# Mutating a minibinder against an Actinokineospora anti-sigma factor antagonist

The starting design was a helical minibinder of 71 residues, set against a mostly helical site on an anti-sigma factor antagonist from Actinokineospora. All structures and binding outcomes here were computed predictions, not measurements.

Target sequence: MNDFNHTVSTDPGRVVVTVEGELDMHTSVEFKQVLMDLVADDTDLLVDLSGLTFVDSSGLSAFIAVHKSTLNHERASLLLARVPPFLNRILAVTGLAAVLPIAGAQANS

Starting binder: SFALSGYSEEEIRFYVRLAADVSEDYAELFDPNIGRDSESLIRFFARRMSKAMGAPEEELIRLLREAFAEQ

Predicted starting complex, target first:
């Protein structure tokens, strides 16, 4: 059994979802649904990833799916914050760093 | 080969698996100019991963071909 926890807090003008543990095929389905419901409610989402210790393709697909969903919701947004070094590496090597919305990322064009 | 990149073989194979698994979602929605056939996706990801990791592109092509063949 993989441990994964999330906490939802409401800030003025946005919702912060803080995560801990491992995001894989067993834990990603519920987590994805939590984020999707917030997107459907026109929410500005910040996902604090500082407690994430593992992600596989199921977890990456969940982030991709939520990001795609915000593209269809003019008043919803997703921001991935406090990305740990192992995940920054995964995002870089998979090319997802260029397409997922990461807080503090510099736009060079 | 892989020792020059600073990544272990296990790490590279893990990243290759991840790239292969998300490749269709990535190509379909974010870069419509990528061909959808396996060879086009393999070459696209091998080039990006080689640049990001410093690993030899031809070795990444070989590993990506293995990963795509297992799907």
């Amino acid at each position: 059994m993989n441990d994964f926890n999330h906490t939802v807090s409401t800030d003025p003008g946005r919702v912060v979802v803080t995560v801990e543990g491992e995001l894989d095929m067993h834990t990603s389905v519920e987590f994805k649904q939590v984020l999707m419901d917030l997107v459907a409610d026109d929410t500005d989402l910040l996902v604090d990833l500082s407690g994430l210790t593992f992600v596989d393709s199921s977890g990456l697909s969940a982030f991709i799916a939520v990001h795609k969903s915000t593209l269809n919701h003019e008043r919803a947004s997703l921001l991935l914050a406090r990305v740990p070094p192992f995940l920054n590496r995964i995002l870089a090597v998979t090319g997802l760093a260029a397409v997922l919305p990461i807080a503090g990322a510099q736009a060079n064009s | 080969s892989f020792a020059l990149s600073g990544y272990s073989e296990e790490e590279i194979r893990f990243y290759v698996r991840l790239a292969a698994d998300v490749s269709e979602d990535y190509a379909e929605l974010f870069d419509p100019n990528i061909g959808r056939d396996s060879e086009s996706l393999i070459r696209f990801f091998a080039r990006r991963m080689s640049k990001a990791m410093g690993a030899p592109e031809e070795e990444l092509i070989r590993l990506l071909r293995e990963a795509f063949a297992e799907q």

Binder helix 1 supplied most of the interface. Its Tyr15, Leu18, Val22, Tyr26 and Phe30 covered a nonpolar target surface including Leu60, Ile64, Ile90, Val93, Leu96 and Val99. Binder Asp21 hydrogen-bonded to target Ser57, while Met49 and Met53 of binder helix 2 rested on target Val93. Each trial mutated the incumbent, the best design so far.

## Trial 1: Ala3Phe and Tyr26Leu

Binder Tyr26 lay against target Leu96 and Val99, while Ala3, in a binder loop, made no lasting contact. Predicted affinity went up, and the variant became the incumbent. Leu26 kept both partners and Phe3 gained none. A compact aliphatic side chain may have suited this patch, though the contacts did not explain the gain.

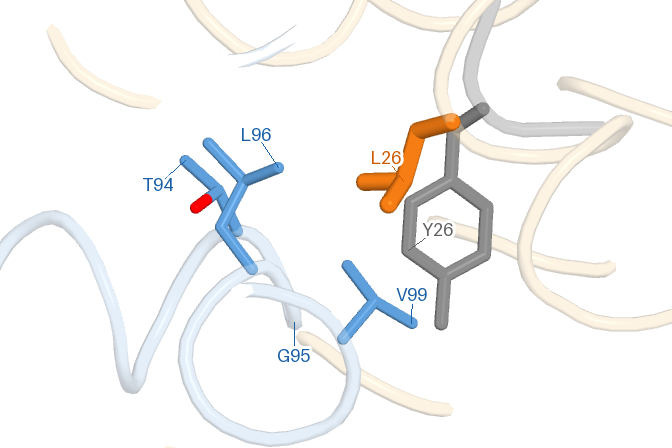
Tyr26Leu beside target Thr94, Gly95, Leu96 and Val99, with the old side chain gray, the new one orange and target residues blue. Only one of the repeated predictions is pictured each time, with dashes for its possible hydrogen bonds; some don't hold up in repeat predictions, and the text doesn't count them.

## Trial 2: Asp25Glu and Phe30Leu

Binder Asp25 touched target Ile64 and formed a salt bridge with Lys68; binder Phe30 met target Ala98 and Val99. By prediction, the pair probably left the binder holding more tightly, and both were kept. Glu25 retained Ile64 but traded the bridge for a hydrogen bond to target Ser61, while Leu30 retained Val99. Glutamate's longer reach may have helped, but neither mutation was tested alone.

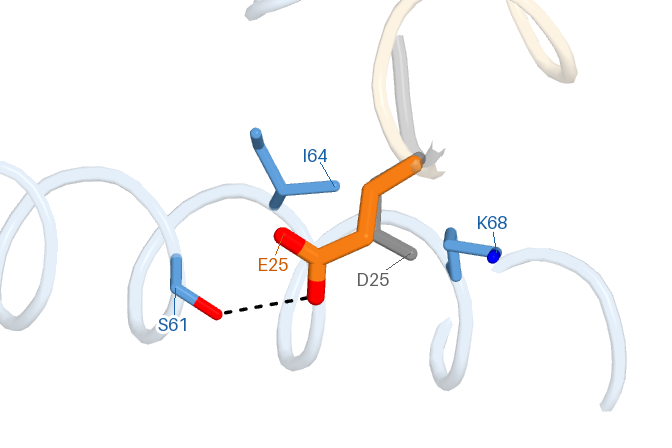
Asp25Glu with target Ser61, Ile64 and Lys68.

## Trial 3: Leu26Ala and Ala52Asn

Binder Leu26 contacted target Thr94, Leu96 and Val99; Ala52, on binder helix 2, grazed target Ala92 and Val93. The predicted effect was roughly neutral, so the incumbent stayed. Ala26 kept only Leu96, while Asn52 hydrogen-bonded to the backbone of Ala92 and Val93. New polar contacts perhaps offset the lost packing.

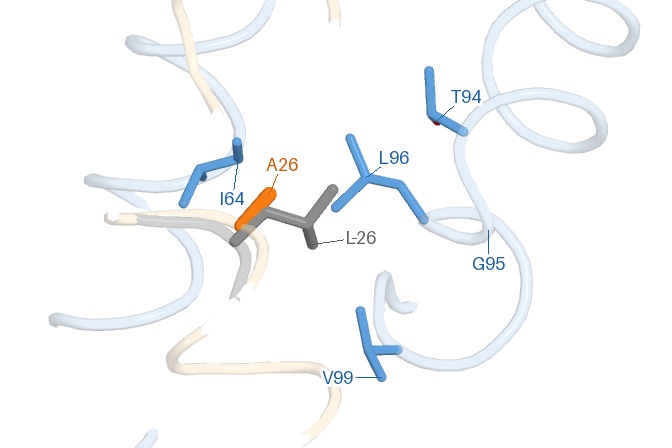
Leu26Ala with target Thr94, Leu96 and Val99.

## Trial 4: Phe14Tyr, Ala20Val and Ile42Ser

Phe14, on binder helix 1, leaned on target Phe54; binder Ala20 and Ile42 had no stable target partners. The modeled complex suggested looser binding, and the set was dropped. Tyr14 exchanged that packing for a hydrogen bond to the backbone of target Val55. This may have been a poor trade, or Ser42 may have weakened the binder's own fold.

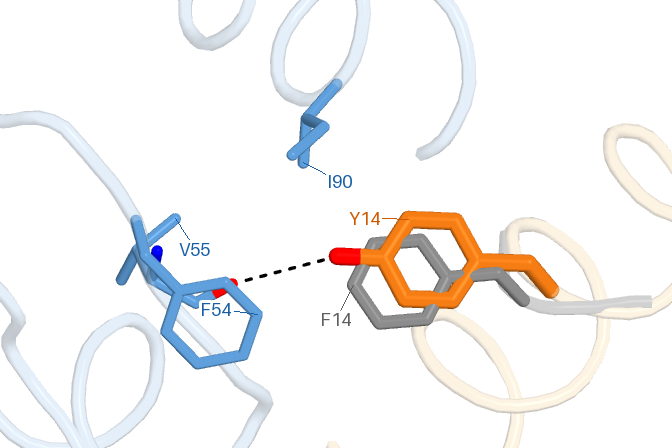
Phe14Tyr with target Phe54, Val55 and Ile90.

## Trial 5: Val22Ile, Leu60Met and Leu64Phe

Binder Val22 touched target Ser57, Ser61 and Ile64. The binder's own Leu60 and Leu64, on helix 3, made no lasting target contact. The set amounted to a predicted upgrade and became the incumbent. Ile22 gave up Ser61 but added target Leu60 and Leu96, its extra carbon plausibly filling nonpolar space. The helix 3 residues still had no target partners, though they could have contributed indirectly.

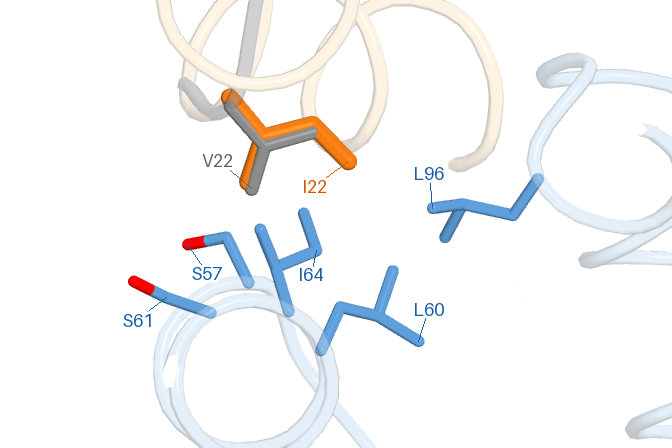
Val22Ile with target Ser57, Leu60, Ser61, Ile64 and Leu96.

## Trial 6: Glu28Ala, Phe45Tyr and Met53Leu

Binder Glu28 formed a salt bridge with target Lys68. On binder helix 2, Phe45 brushed target Thr94 and Met53 met target Val93. Predicted affinity went down, and the incumbent stood. Ala28 lost the bridge while Tyr45 and Leu53 kept their partners, making the missing charge pair the likeliest cause.

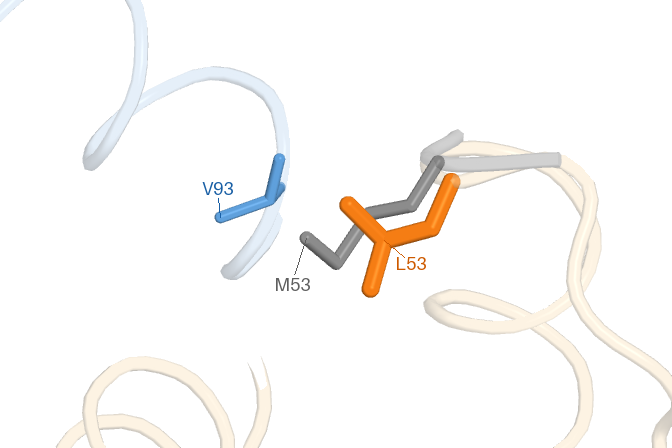
Met53Leu with target Val93.

## Trial 7: Phe14Leu and Glu25Trp

Binder Phe14 skimmed target Phe54, Val55 and Ile90; binder Glu25 hydrogen-bonded to target Ser61 and touched Ile64. The pair probably left modeled binding weaker and was not kept. Leu14 lost contact, and Trp25 lay across target Ser61, Ile64 and Ala65 without the hydrogen bond. Added bulk apparently could not repay these losses.

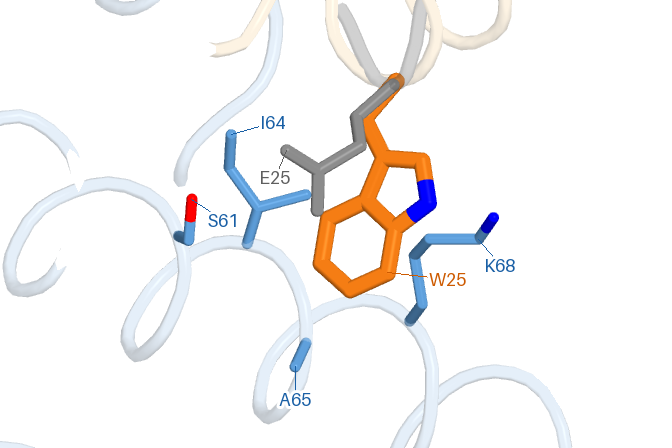
Glu25Trp with target Ser61, Ile64, Ala65 and Lys68.

## Trial 8: Leu18Phe and Phe45Leu

Binder Leu18 sat among target Asp56, Ser57, Leu60 and Ile90, and binder Phe45 grazed target Thr94. The computed effect on binding was unfavorable, and both mutations were discarded. Phe18 added target Val55, but Leu45 lost contact and binder Ile22 lost target Ile64 and Leu96. The ring may have propped helix 1 away from the surface.

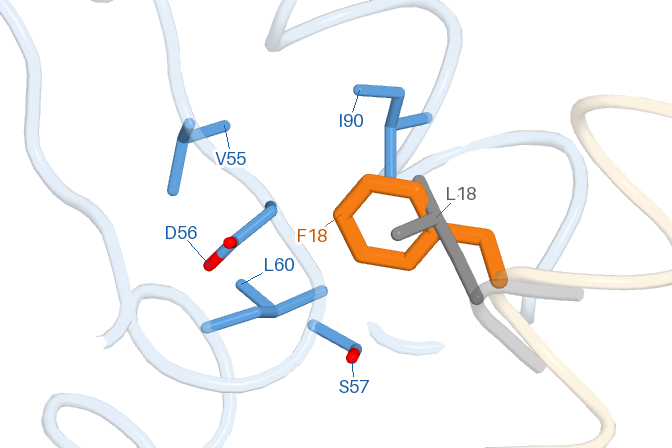
Leu18Phe with target Val55, Asp56, Ser57, Leu60 and Ile90.

## Trial 9: Leu18Met, Leu29His and Met49Gly

Binder Leu18 occupied its site by target Leu60 and Ile90, binder Leu29 touched target Lys68 and Val99, and binder Met49 met target Thr94. The modeled complex suggested far looser binding, so the incumbent remained. Met18 swapped target Ser57 for Val55, His29 added target Ile64, and Gly49 lost contact. Glycine likely both removed packing and destabilized helix 2, though its share of the loss was not isolated.

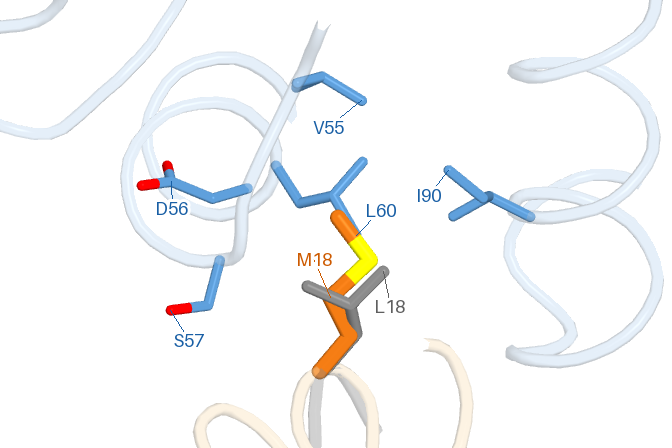
Leu18Met with target Val55, Asp56, Ser57, Leu60 and Ile90.

## Trial 10: Leu26Arg, Glu28Gln and Phe45Trp

Binder Leu26 covered target Thr94 and Leu96, binder Glu28 paired with target Lys68, and binder Phe45 brushed Thr94. This was a large predicted downgrade and was set aside. Trp45 settled on Thr94, but Arg26 left its patch for target Ile64 and Gln28 lost the salt bridge. Placing charge over nonpolar surface while removing it beside a lysine plausibly hurt twice.

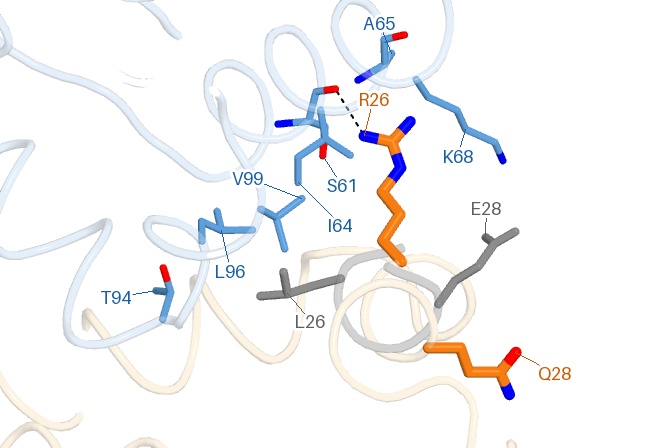
Leu26Arg and Glu28Gln with target Ile64, Lys68, Thr94 and Leu96.

## Trial 11: Leu18Arg and Ala52Met

Binder Leu18 contacted target Asp56, Ser57, Leu60 and Ile90; binder Ala52 skimmed target Ala92 and Val93. Predicted affinity fell, and neither mutation was kept. Arg18 retained Leu60 and Ile90 and hydrogen-bonded to the backbone of target Val55, while Met52 remained peripheral. The bond probably did not cover the cost of partly burying a charge.

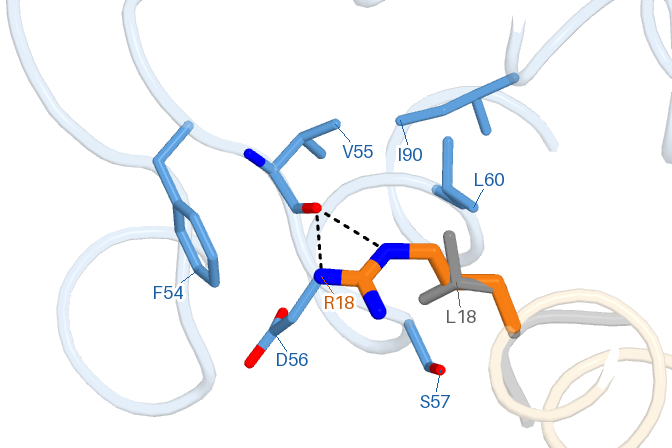
Leu18Arg with target Val55, Asp56, Ser57, Leu60 and Ile90.

## Trial 12: Leu18Asn, Asp21Asn and Ile22Tyr

Binder Leu18 and Ile22 shared target Ser57 and Leu60, and binder Asp21 hydrogen-bonded to that serine. As modeled, the set probably left binding far weaker, and it was rejected. The binder could not be placed reliably, so no contacts could be read. Polarity at position 18 and bulk at 22 may have disrupted the center of the interface.

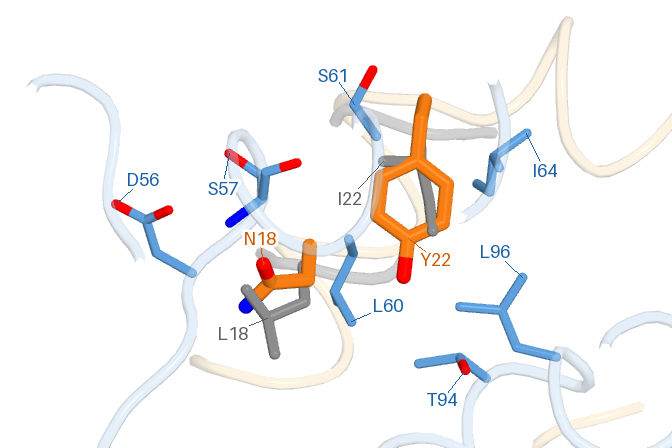
Ile22Tyr and Leu18Asn with target Ser57, Leu60, Ile64 and Leu96.

## Trial 13: Glu25Asp, Leu26Arg and Ala52Leu

Binder Glu25 engaged target Ser61 and Ile64, binder Leu26 covered target Thr94 and Leu96, and binder Ala52 grazed target Ala92 and Val93. The predicted effect was strongly unfavorable, leaving the incumbent unchanged. Asp25 kept its contacts, Leu52 packed more fully, and Arg26 lay on Leu96, hydrogen-bonded to the backbone of target Gly95. Charge on this nonpolar patch was again the main suspect.

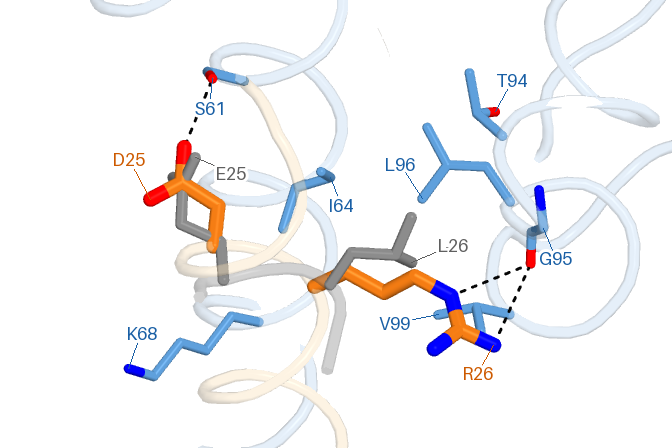
Leu26Arg and Glu25Asp with target Ser61, Ile64, Gly95 and Leu96.

## Trial 14: Leu18Phe, Asp21Gln and Glu25Asp

Binder Leu18 lay by target Leu60 and Ile90, while binder Asp21 and Glu25 hydrogen-bonded to target Ser57 and Ser61, respectively. The modeled complex suggested much looser binding, and the set was dropped. Gln21 kept its bond, but Asp25 did not. Phe18 again added target Val55 as binder Ile22 lost target Ile64, consistent with a crowded helix also losing a polar anchor.

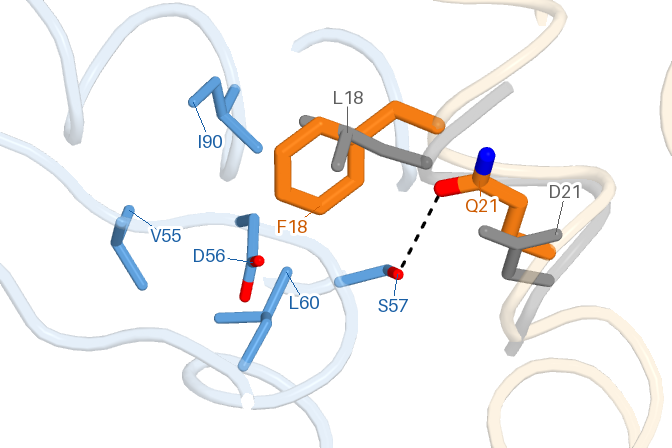
Leu18Phe and Asp21Gln with target Val55, Ser57, Leu60 and Ile90.

## Trial 15: Asp21Asn and Met53Gln

Binder Asp21 hydrogen-bonded to target Ser57, and binder Met53 rested on target Val93. The pair counted as a predicted downgrade and was not adopted. Asn21 touched Ser57 without the bond, and Gln53 only grazed Val93. Either a weaker hydrogen-bond acceptor at 21 or a polar group facing valine could have been responsible.

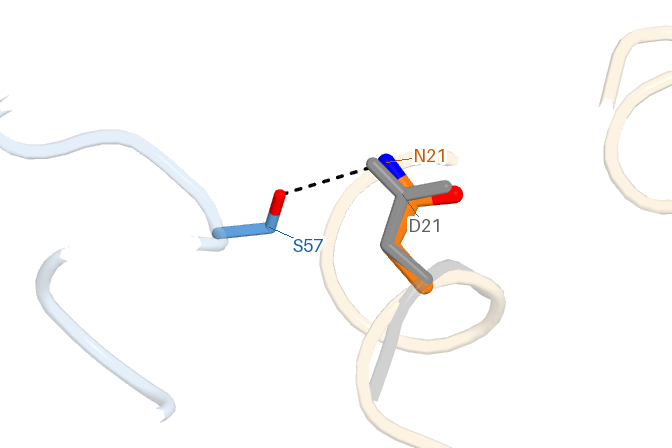
Asp21Asn with target Ser57.

## Trial 16: Tyr15Arg and Phe45Met

Binder Tyr15 spanned target Arg89, Ile90 and Val93; binder Phe45 brushed target Thr94. Predicted affinity dropped sharply, and the incumbent held. Met45 stayed marginal, while Arg15 kept only the Val93 packing and brought its positive charge near Arg89. Repulsion and the missing ring were the likely causes.

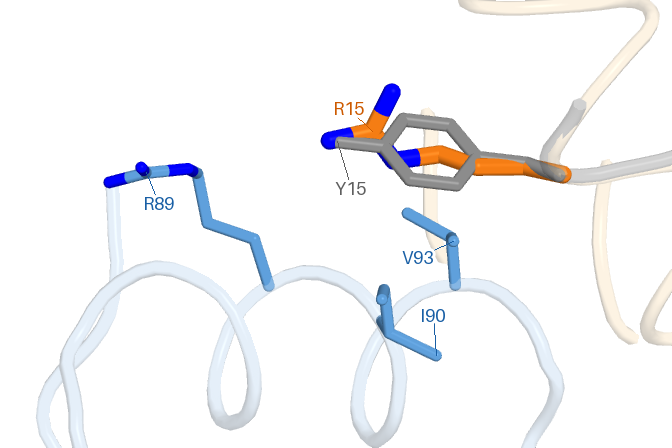
Tyr15Arg with target Arg89, Ile90 and Val93.

## Trial 17: Glu11Arg and Met49Glu

Glu11, on binder helix 1, lightly contacted target Arg89, and binder Met49 met target Thr94. The pair probably left computed binding weaker and was discarded. Arg11 lost contact, and Glu49 lay against target Val93. Reversing a charge near arginine and setting a carboxylate on nonpolar surface may both have been costly.

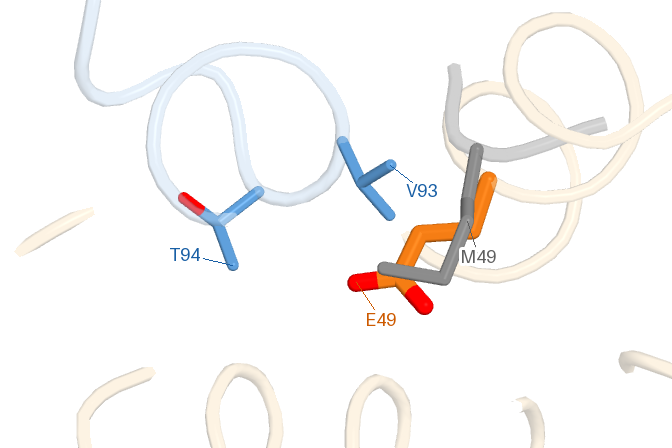
Met49Glu with target Val93 and Thr94.

## The resulting design

The best design came from trial 5 and carried Ala3Phe, Val22Ile, Asp25Glu, Tyr26Leu, Phe30Leu, Leu60Met and Leu64Phe. It was predicted to bind far better than the start, with a confidently modeled interface.

Final binder: SFFLSGYSEEEIRFYVRLAADISEELAELLDPNIGRDSESLIRFFARRMSKAMGAPEEEMIRLFREAFAEQ

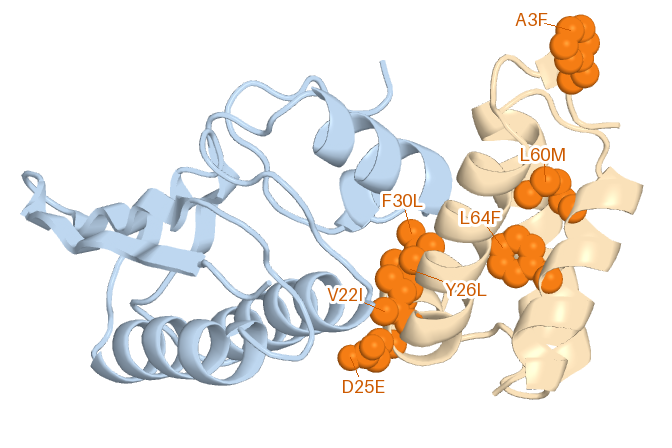
The final complex, with the target pale blue, the binder pale orange and side chains that differ from the start as orange spheres.

## What this target wants from a binder

The predictions favored a helix presenting medium-sized aliphatic side chains to the target's nonpolar surface: binder Leu18, Ile22, Leu26, Leu29 and Leu30. Beside them, they favored aromatic Tyr15 over target Arg89, Ile90 and Val93, and nonpolar Met49 and Met53 against target Thr94 and Val93. Acidic binder residues supplied the polar anchors, with Asp21, Glu25 and Glu28 meeting target Ser57, Ser61 and Lys68, respectively.

The predictions disfavored variants with arginine at binder positions 15, 18 or 26, any tested replacement of Leu18, large rings at 22 or 25, glycine or glutamate at 49, or neutralized acidic anchors. Extra contacts often accompanied weaker predicted binding when binder Ile22 lost its hold on target Ile64. Because mutations always came in groups, these preferences at single positions remain inferences.